A phenylalanine stands out from a helix of the target, a DUF4911 domain-containing protein from Desulfobacterales, offering a broad, nonpolar ring to a nanobody. Structures and outcomes here are computed, not measured: each effect reflects a comparison of modelled interfaces.

Target: MSTRKSYYRINRNQICFVRFILEAYEGIALMRTINAKKGIIEIMTAPGCENDVDEILHSLSQSIKMIPINGEQYNDE

Starting nanobody, numbered sequentially along the chain: QVQLVESGGGLVQAGGSLRLSCAASGSISRILGGGWYRQAPGKQREVVATSAGDDIILYADSVKGRFTISRDNDKNTVDLQMNNLKPEDTADYYCRALIGLEDDDLYDYWGQGTQVTVSS

A model of the two together, with the target as the first chain:
Amino acid sequence: MSTRKSYYRINRNQICFVRFILEAYEGIALMRTINAKKGIIEIMTAPGCENDVDEILHSLSQSIKMIPINGEQYNDE
Amino acid sequence: QVQLVESGGGLVQAGGSLRLSCAASGSISRILGGGWYRQAPGKQREVVATSAGDDIILYADSVKGRFTISRDNDKNTVDLQMNNLKPEDTADYYCRALIGLEDDDLYDYWGQGTQVTVSS
Repeated sequence: MSTRKSYYRINRNQICFVRFILEAYEGIALMRTINAKKGIIEIMTAPGCENDVDEILHSLSQSIKMIPINGEQYNDE
Repeated sequence: QVQLVESGGGLVQAGGSLRLSCAASGSISRILGGGWYRQAPGKQREVVATSAGDDIILYADSVKGRFTISRDNDKNTVDLQMNNLKPEDTADYYCRALIGLEDDDLYDYWGQGTQVTVSS
């Protein structure tokens, strides 16, 4: 089981908002800013927490525009 | 320029209630998110409650059903109603807020804390 990595484009001035939300769900997901200017973020989901994180992201998308993107070029670890 | 000022802490007997209030002062456009955190002596700070956007509300399991968070963008406040208090709720409580200023950027602010002591 490995950490799931997913990538989104959001409005850059919403990066702090998404981080604030994810930090409130201690230990199930982490956010990394890939490109602050373009609003590209990576969300790392702990194994077994995928359904919980997907529900959080669905709820967030009711408040902010979150465009899923292909992140293969950013996954070089 | 922006300050978060907590109030409402103090000493209360177990089973009692307190209301913590966090007021944002200064030139702000809006509060987009608010949260309350706590830290007991010798422990790590933990999230107690979070309110963000239109419909995101989260509580720590230990306070669910007893605590209620609310935001008021007319008064620029983030409040925490604490009912049925227990000695294990004793901690320093800190307000956190995501605040929009005139420049469309979001800023993350913390209050200086207010002490809550619940006696048995």

That phenylalanine is the target's F20, flanked by C16, F17, I21, E23 and A24. The nanobody's CDR3 lays L98 across C16, F17 and F20, and pairs R96 with E23. In CDR2, T50 and A52 meet the same helix, while I56 bridges the target's I21 and L60. All mutations are in the nanobody, and each design is built on the best so far, the template.

## Design 1

G34→K, G35→S and L98→N together score below the template. The CDR1 glycines only graze the target's F20, whereas L98 covers it and its neighbors. The model cannot place this variant reliably, but a polar amide plausibly suits that greasy patch less than leucine does.

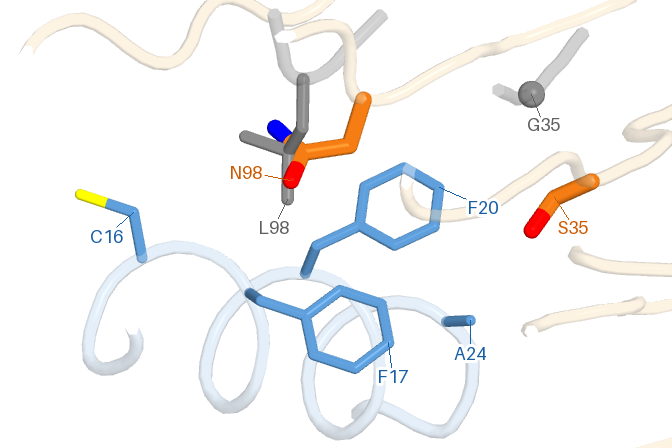
L98→N and G35→S near C16, F17 and F20, with old side chains gray, new ones orange and target residues blue. The close-ups each come from a single predicted structure, whose polar contacts are dashed; only those that persist from model to model count as bonds in the text.

## Design 2

With A52→T and L98→Y, the design ranks lower. Both positions originally touch the target's F17, and both gain bulk and a hydroxyl. Crowding is possible, though no dependable pose emerges to confirm it.

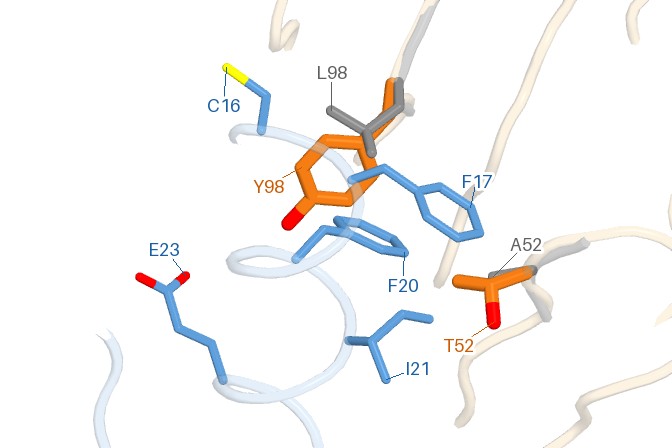
L98→Y and A52→T, overlaid on the template pose near F17, F20 and I21.

## Design 3

L32→H, A52→V and L98→M are predicted to destabilize the complex. CDR1's L32 only brushes the target's F17. The other two mutations keep nonpolar side chains against the helix, yet the binding mode becomes uncertain, and none of the three can be singled out.

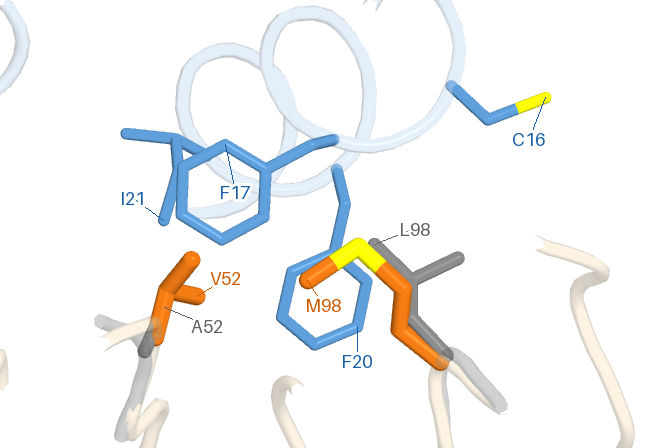
L98→M and A52→V, overlaid on the template pose near C16, F17, F20 and I21.

## Design 4

L32→Y with T50→F scores level with the template and is not kept. F50 retains the target's F20 and A24 and adds I21, while Y32 stays marginal. The nanobody's D108 now sits near the target's E23, so repulsion may offset the extra packing.

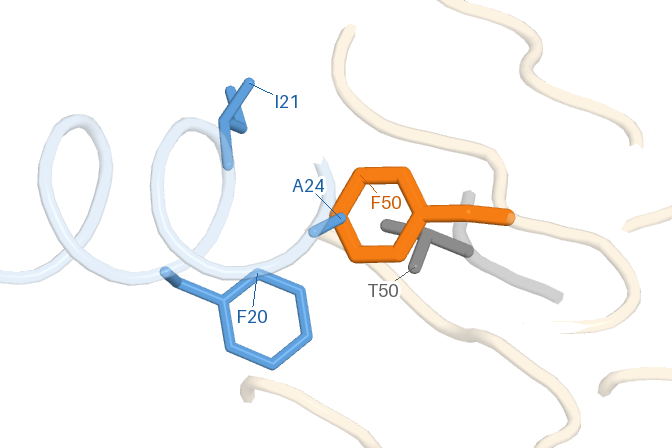
T50→F beside the target's F20, I21 and A24.

## Design 5

The ranking hardly moves with L32→I and D55→L, so the template stays. I32 settles against the target's F17 and A52 reaches F20, but CDR2's position 55 gives up its hydrogen bond to S59 and merely skims S63. These effects may cancel.

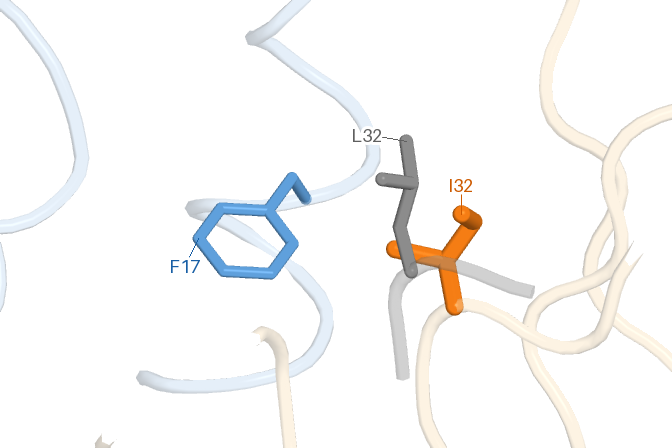
L32→I beside the target's F17.

## Design 6

G34→L and L98→W rank lower. Both add hydrophobic bulk around the target's F20, where glycine and leucine sat. The resulting pose is unreliable, so lack of room remains a guess.

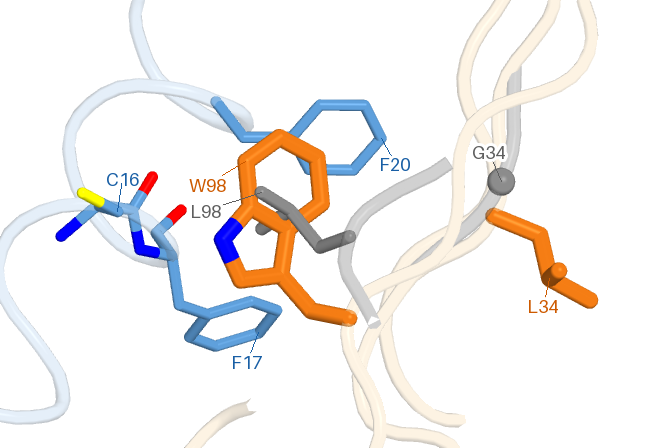
L98→W and G34→L near the target's C16, F17 and F20.

## Design 7

Combining I56→D with D105→G gives a score below the template's. CDR3's D105 scarcely reaches the target's N13, but I56 rests on I21 and L60, where a carboxylate would be costly to bury. That is the likelier cause, although the model finds no firm placement.

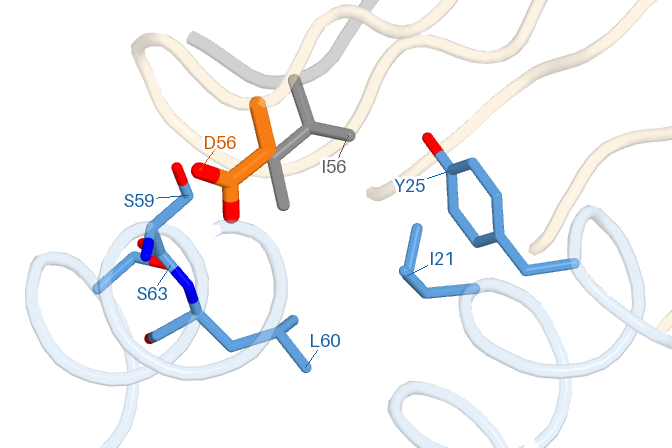
I56→D near the target's I21, S59 and L60.

## Design 8

G53→N and L98→Y are predicted to destabilize the complex, and leave its geometry unresolved. CDR2's G53 lies at the fringe of the target's F17 and S63. Tyrosine at 98 has now lost ground with two different partners, which casts suspicion on it without isolating it.

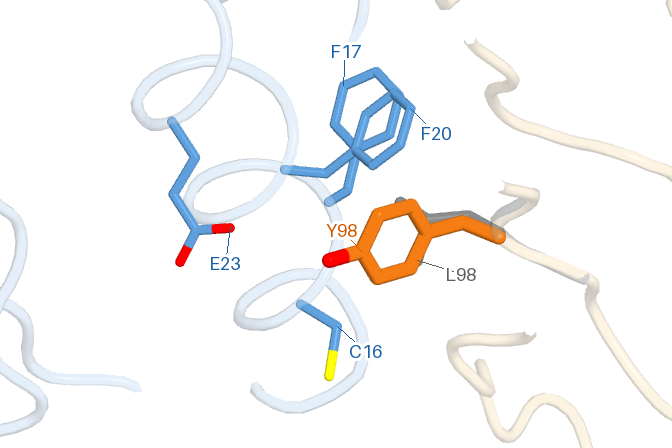
L98→Y, overlaid on the template pose near C16, F17 and F20.

## Design 9

The design carrying D55→V and R96→P ranks lower. These side chains can form neither the hydrogen bond to the target's S59 nor the salt bridge to E23, and proline may distort the base of CDR3. No trustworthy pose is available to separate these possibilities.

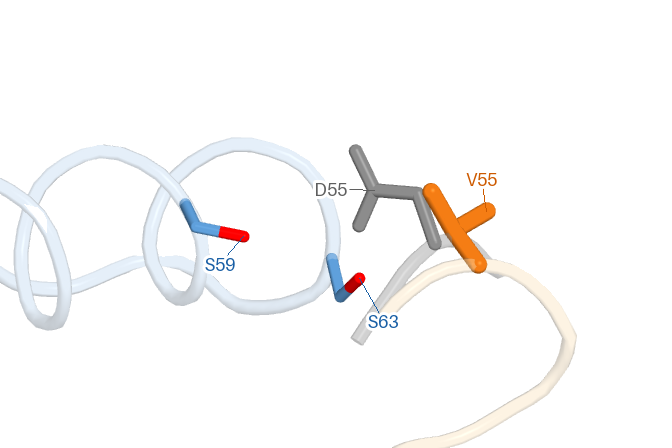
D55→V, overlaid on the template pose near S59 and S63.

## Design 10

D54→G and I56→L leave the score essentially unchanged and are dropped. Position 54 loses its faint touch on the target's S63, and L56 keeps I21 but exchanges L60 for S63. The nanobody shifts, bringing framework residues Y37 and V47 onto A24 and Y25 while T50 lifts away. It looks like an even trade.

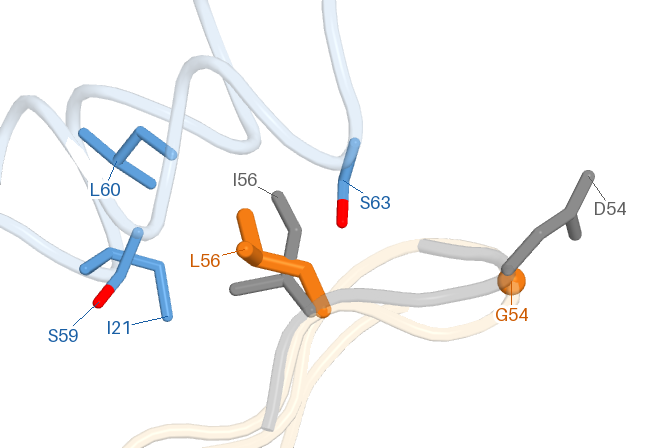
I56→L and D54→G near I21, L60 and S63, with the old binder overlaid on the new pose.

## Design 11

G33→R with I56→V scores below the template. Arginine puts a long, charged chain where CDR1 just skirted the target's F20, and valine shortens the reach toward I21 and L60. Either could matter, as the docking is too uncertain to interpret.

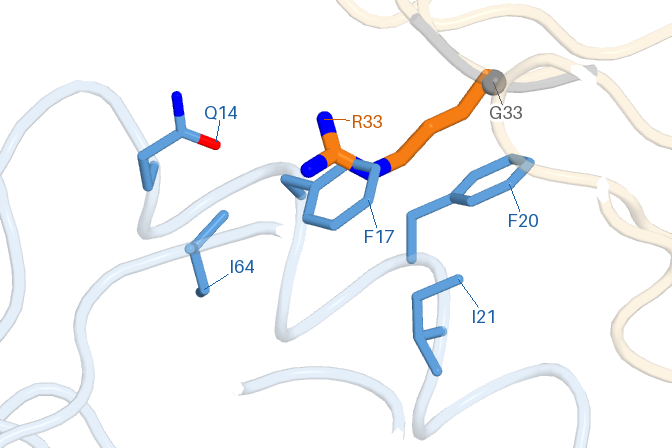
G33→R, overlaid on the template pose near F17, F20 and I21.

## Design 12

G35→E and D108→S score far above the template and replace it. Neither old residue engaged the target much, and both new ones lie against its F20, glutamate presumably through its methylenes. Serine also removes an acid that could approach the target's E23.

The nanobody repositions: Y37 gains A24, V47 gains Y25 and I56 gains F17, while T50 leaves F20 and A24, and A52 leaves I21. Design 10 made a similar framework shift without benefit, so enclosing F20 may be what counts, with credit shared by the pair.

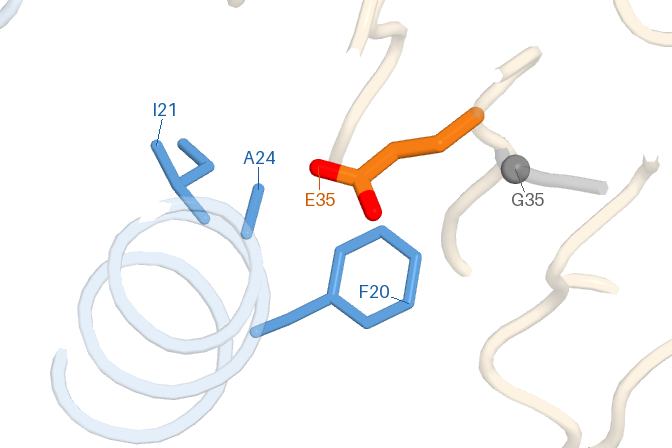
G35→E beside the target's F20, I21 and A24.

## Design 13

A52→V, G53→K and D104→G are predicted to stabilize the complex and are carried forward. Alanine touched only the target's F17, whereas valine spans F17, F20 and I21. K53 lays its chain along F17 and hydrogen-bonds to the backbone of S63. Position 104 has no lasting contact before or after.

The CDR2 pair probably drives the gain, even though I56 loses F17 and L58 loses S59. Valine at 52 also appeared in design 3, so its value may depend on the pose or the accompanying mutations.

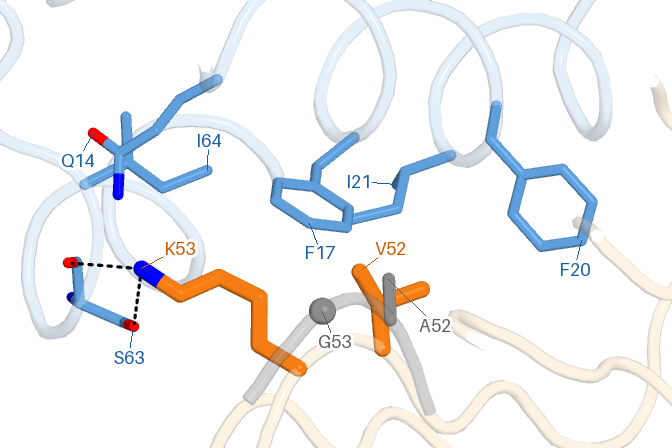
A52→V and G53→K among the target's F17, F20, I21 and S63.

## Design 14

L32→I with L58→K ranks far lower, and the model no longer settles on a pose. I32 was tolerated in design 5, on an earlier template, which points toward the lysine. CDR2's L58 only lightly touches the target's I21, Y25 and S59, but a charge may be unwelcome there.

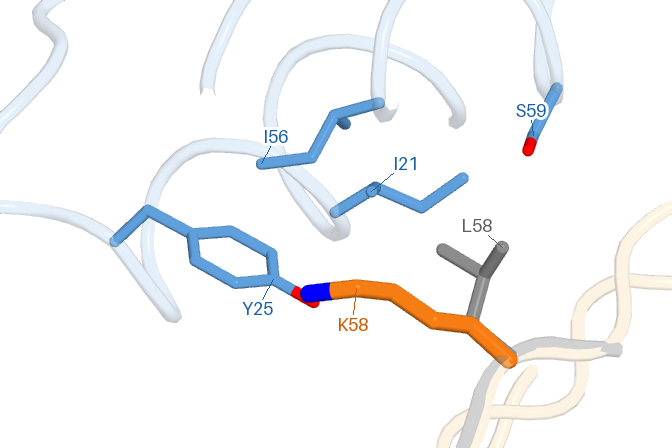
L58→K, overlaid on the template pose near I21, Y25 and S59.

## Design 15

E35→R, I56→P and L106→N fall far below the template's score. R35 keeps the target's F20 and adds a salt bridge to E23 and a hydrogen bond to the F20 backbone, which R96 loses. N106 still touches C16.

P56, however, abandons the target's I21, L60, S63 and I64, and Y37 and V47 let go of A24 and Y25. The lost packing seems to outweigh the new polar bonds.

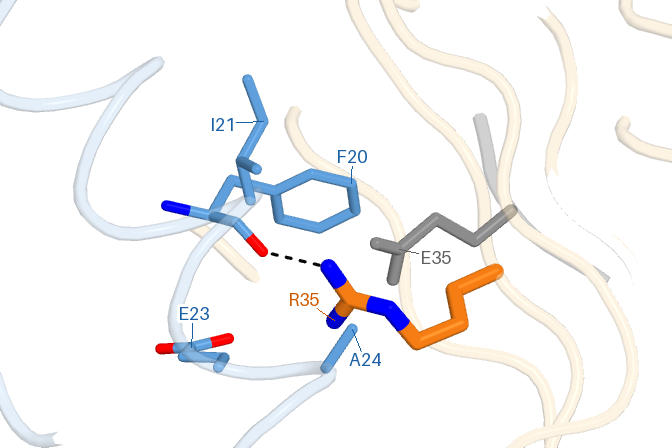
E35→R beside the target's F20, E23 and A24.

## Design 16

K53→L and A97→W are predicted to destabilize the complex severely. Leucine cannot supply lysine's side-chain hydrogen bonding near the target's S63, and tryptophan is a huge replacement for a CDR3 alanine at the edge of F20. With no credible pose, both remain suspects.

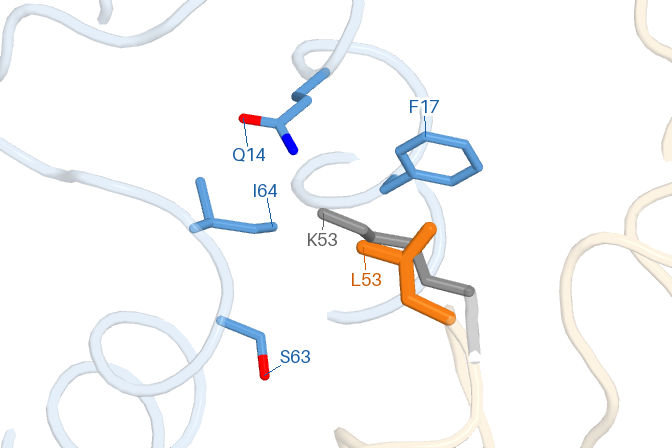
K53→L near the target's F17, S63 and I64.

## Design 17

A far lower rank follows G34→R and L58→V, again without a reliable placement. Both originals touch the target only lightly, so contacts explain little. Every replacement of G34 has come in a losing design, perhaps because CDR1 needs a small, flexible residue beside the target's F20.

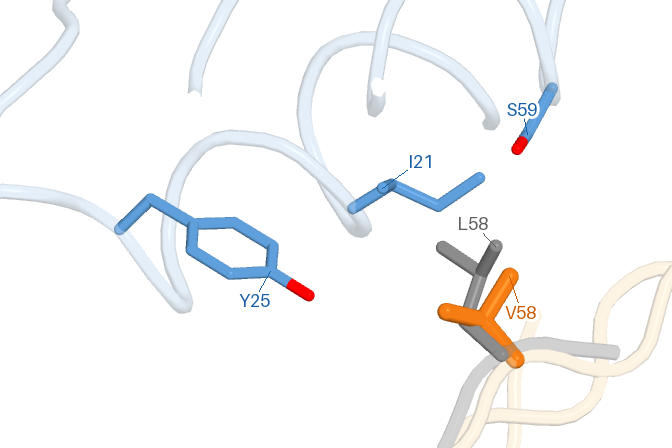
L58→V, overlaid on the template pose near I21, Y25 and S59.

## Design 18

R96→K and G100→E score above the template and are kept. Lysine preserves the contact with the target's F20 and the salt bridge to E23, but drops arginine's backbone hydrogen bond. Position 100 stays clear of the target. L32 moves onto F17 as S108 leaves F20, and this reshuffling does not clearly explain the gain.

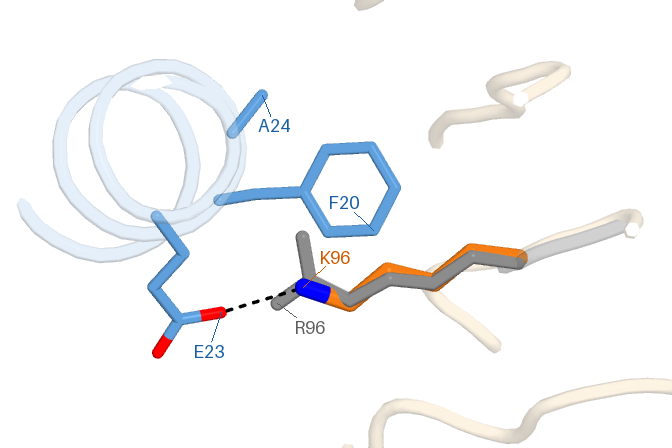
R96→K beside the target's F20, E23 and A24.

## What the target wants

Design 18 is the overall best, ranking far higher than the start with a confidently modelled interface. It combines the mutations of designs 12, 13 and 18.

Final nanobody: QVQLVESGGGLVQAGGSLRLSCAASGSISRILGGEWYRQAPGKQREVVATSVKDDIILYADSVKGRFTISRDNDKNTVDLQMNNLKPEDTADYYCKALIELEDGDLYSYWGQGTQVTVSS

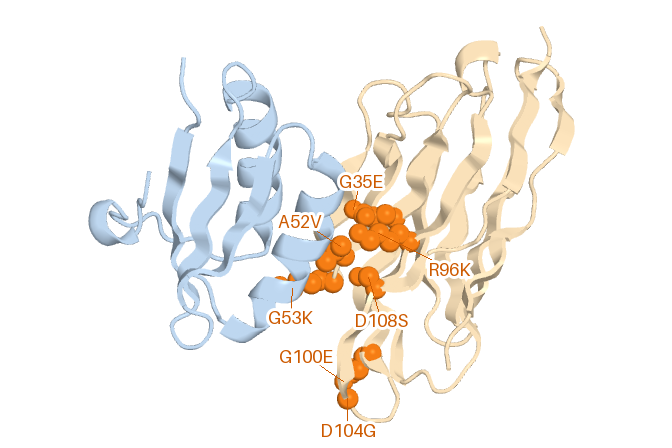
The final complex, with the target pale blue, the nanobody pale orange and side chains that differ from the start as orange spheres.

The predictions favor close, moderately sized packing around the target's F17, F20 and I21, provided by the nanobody's L32, V52, L98 and the stem of E35. An aliphatic residue at 56 extends this to L60 and I64, while Y37 and V47 cover A24 and Y25, and L106 meets C16. At the rim, they favor a positive charge at 96 for the target's E23 and hydrogen-bonding partners at 53 and 55 for S63.

They disfavor replacing L98, enlarging G34, putting aspartate or proline at 56, and charging or shortening L58. Each of these came with other mutations, so they are cautions rather than isolated effects.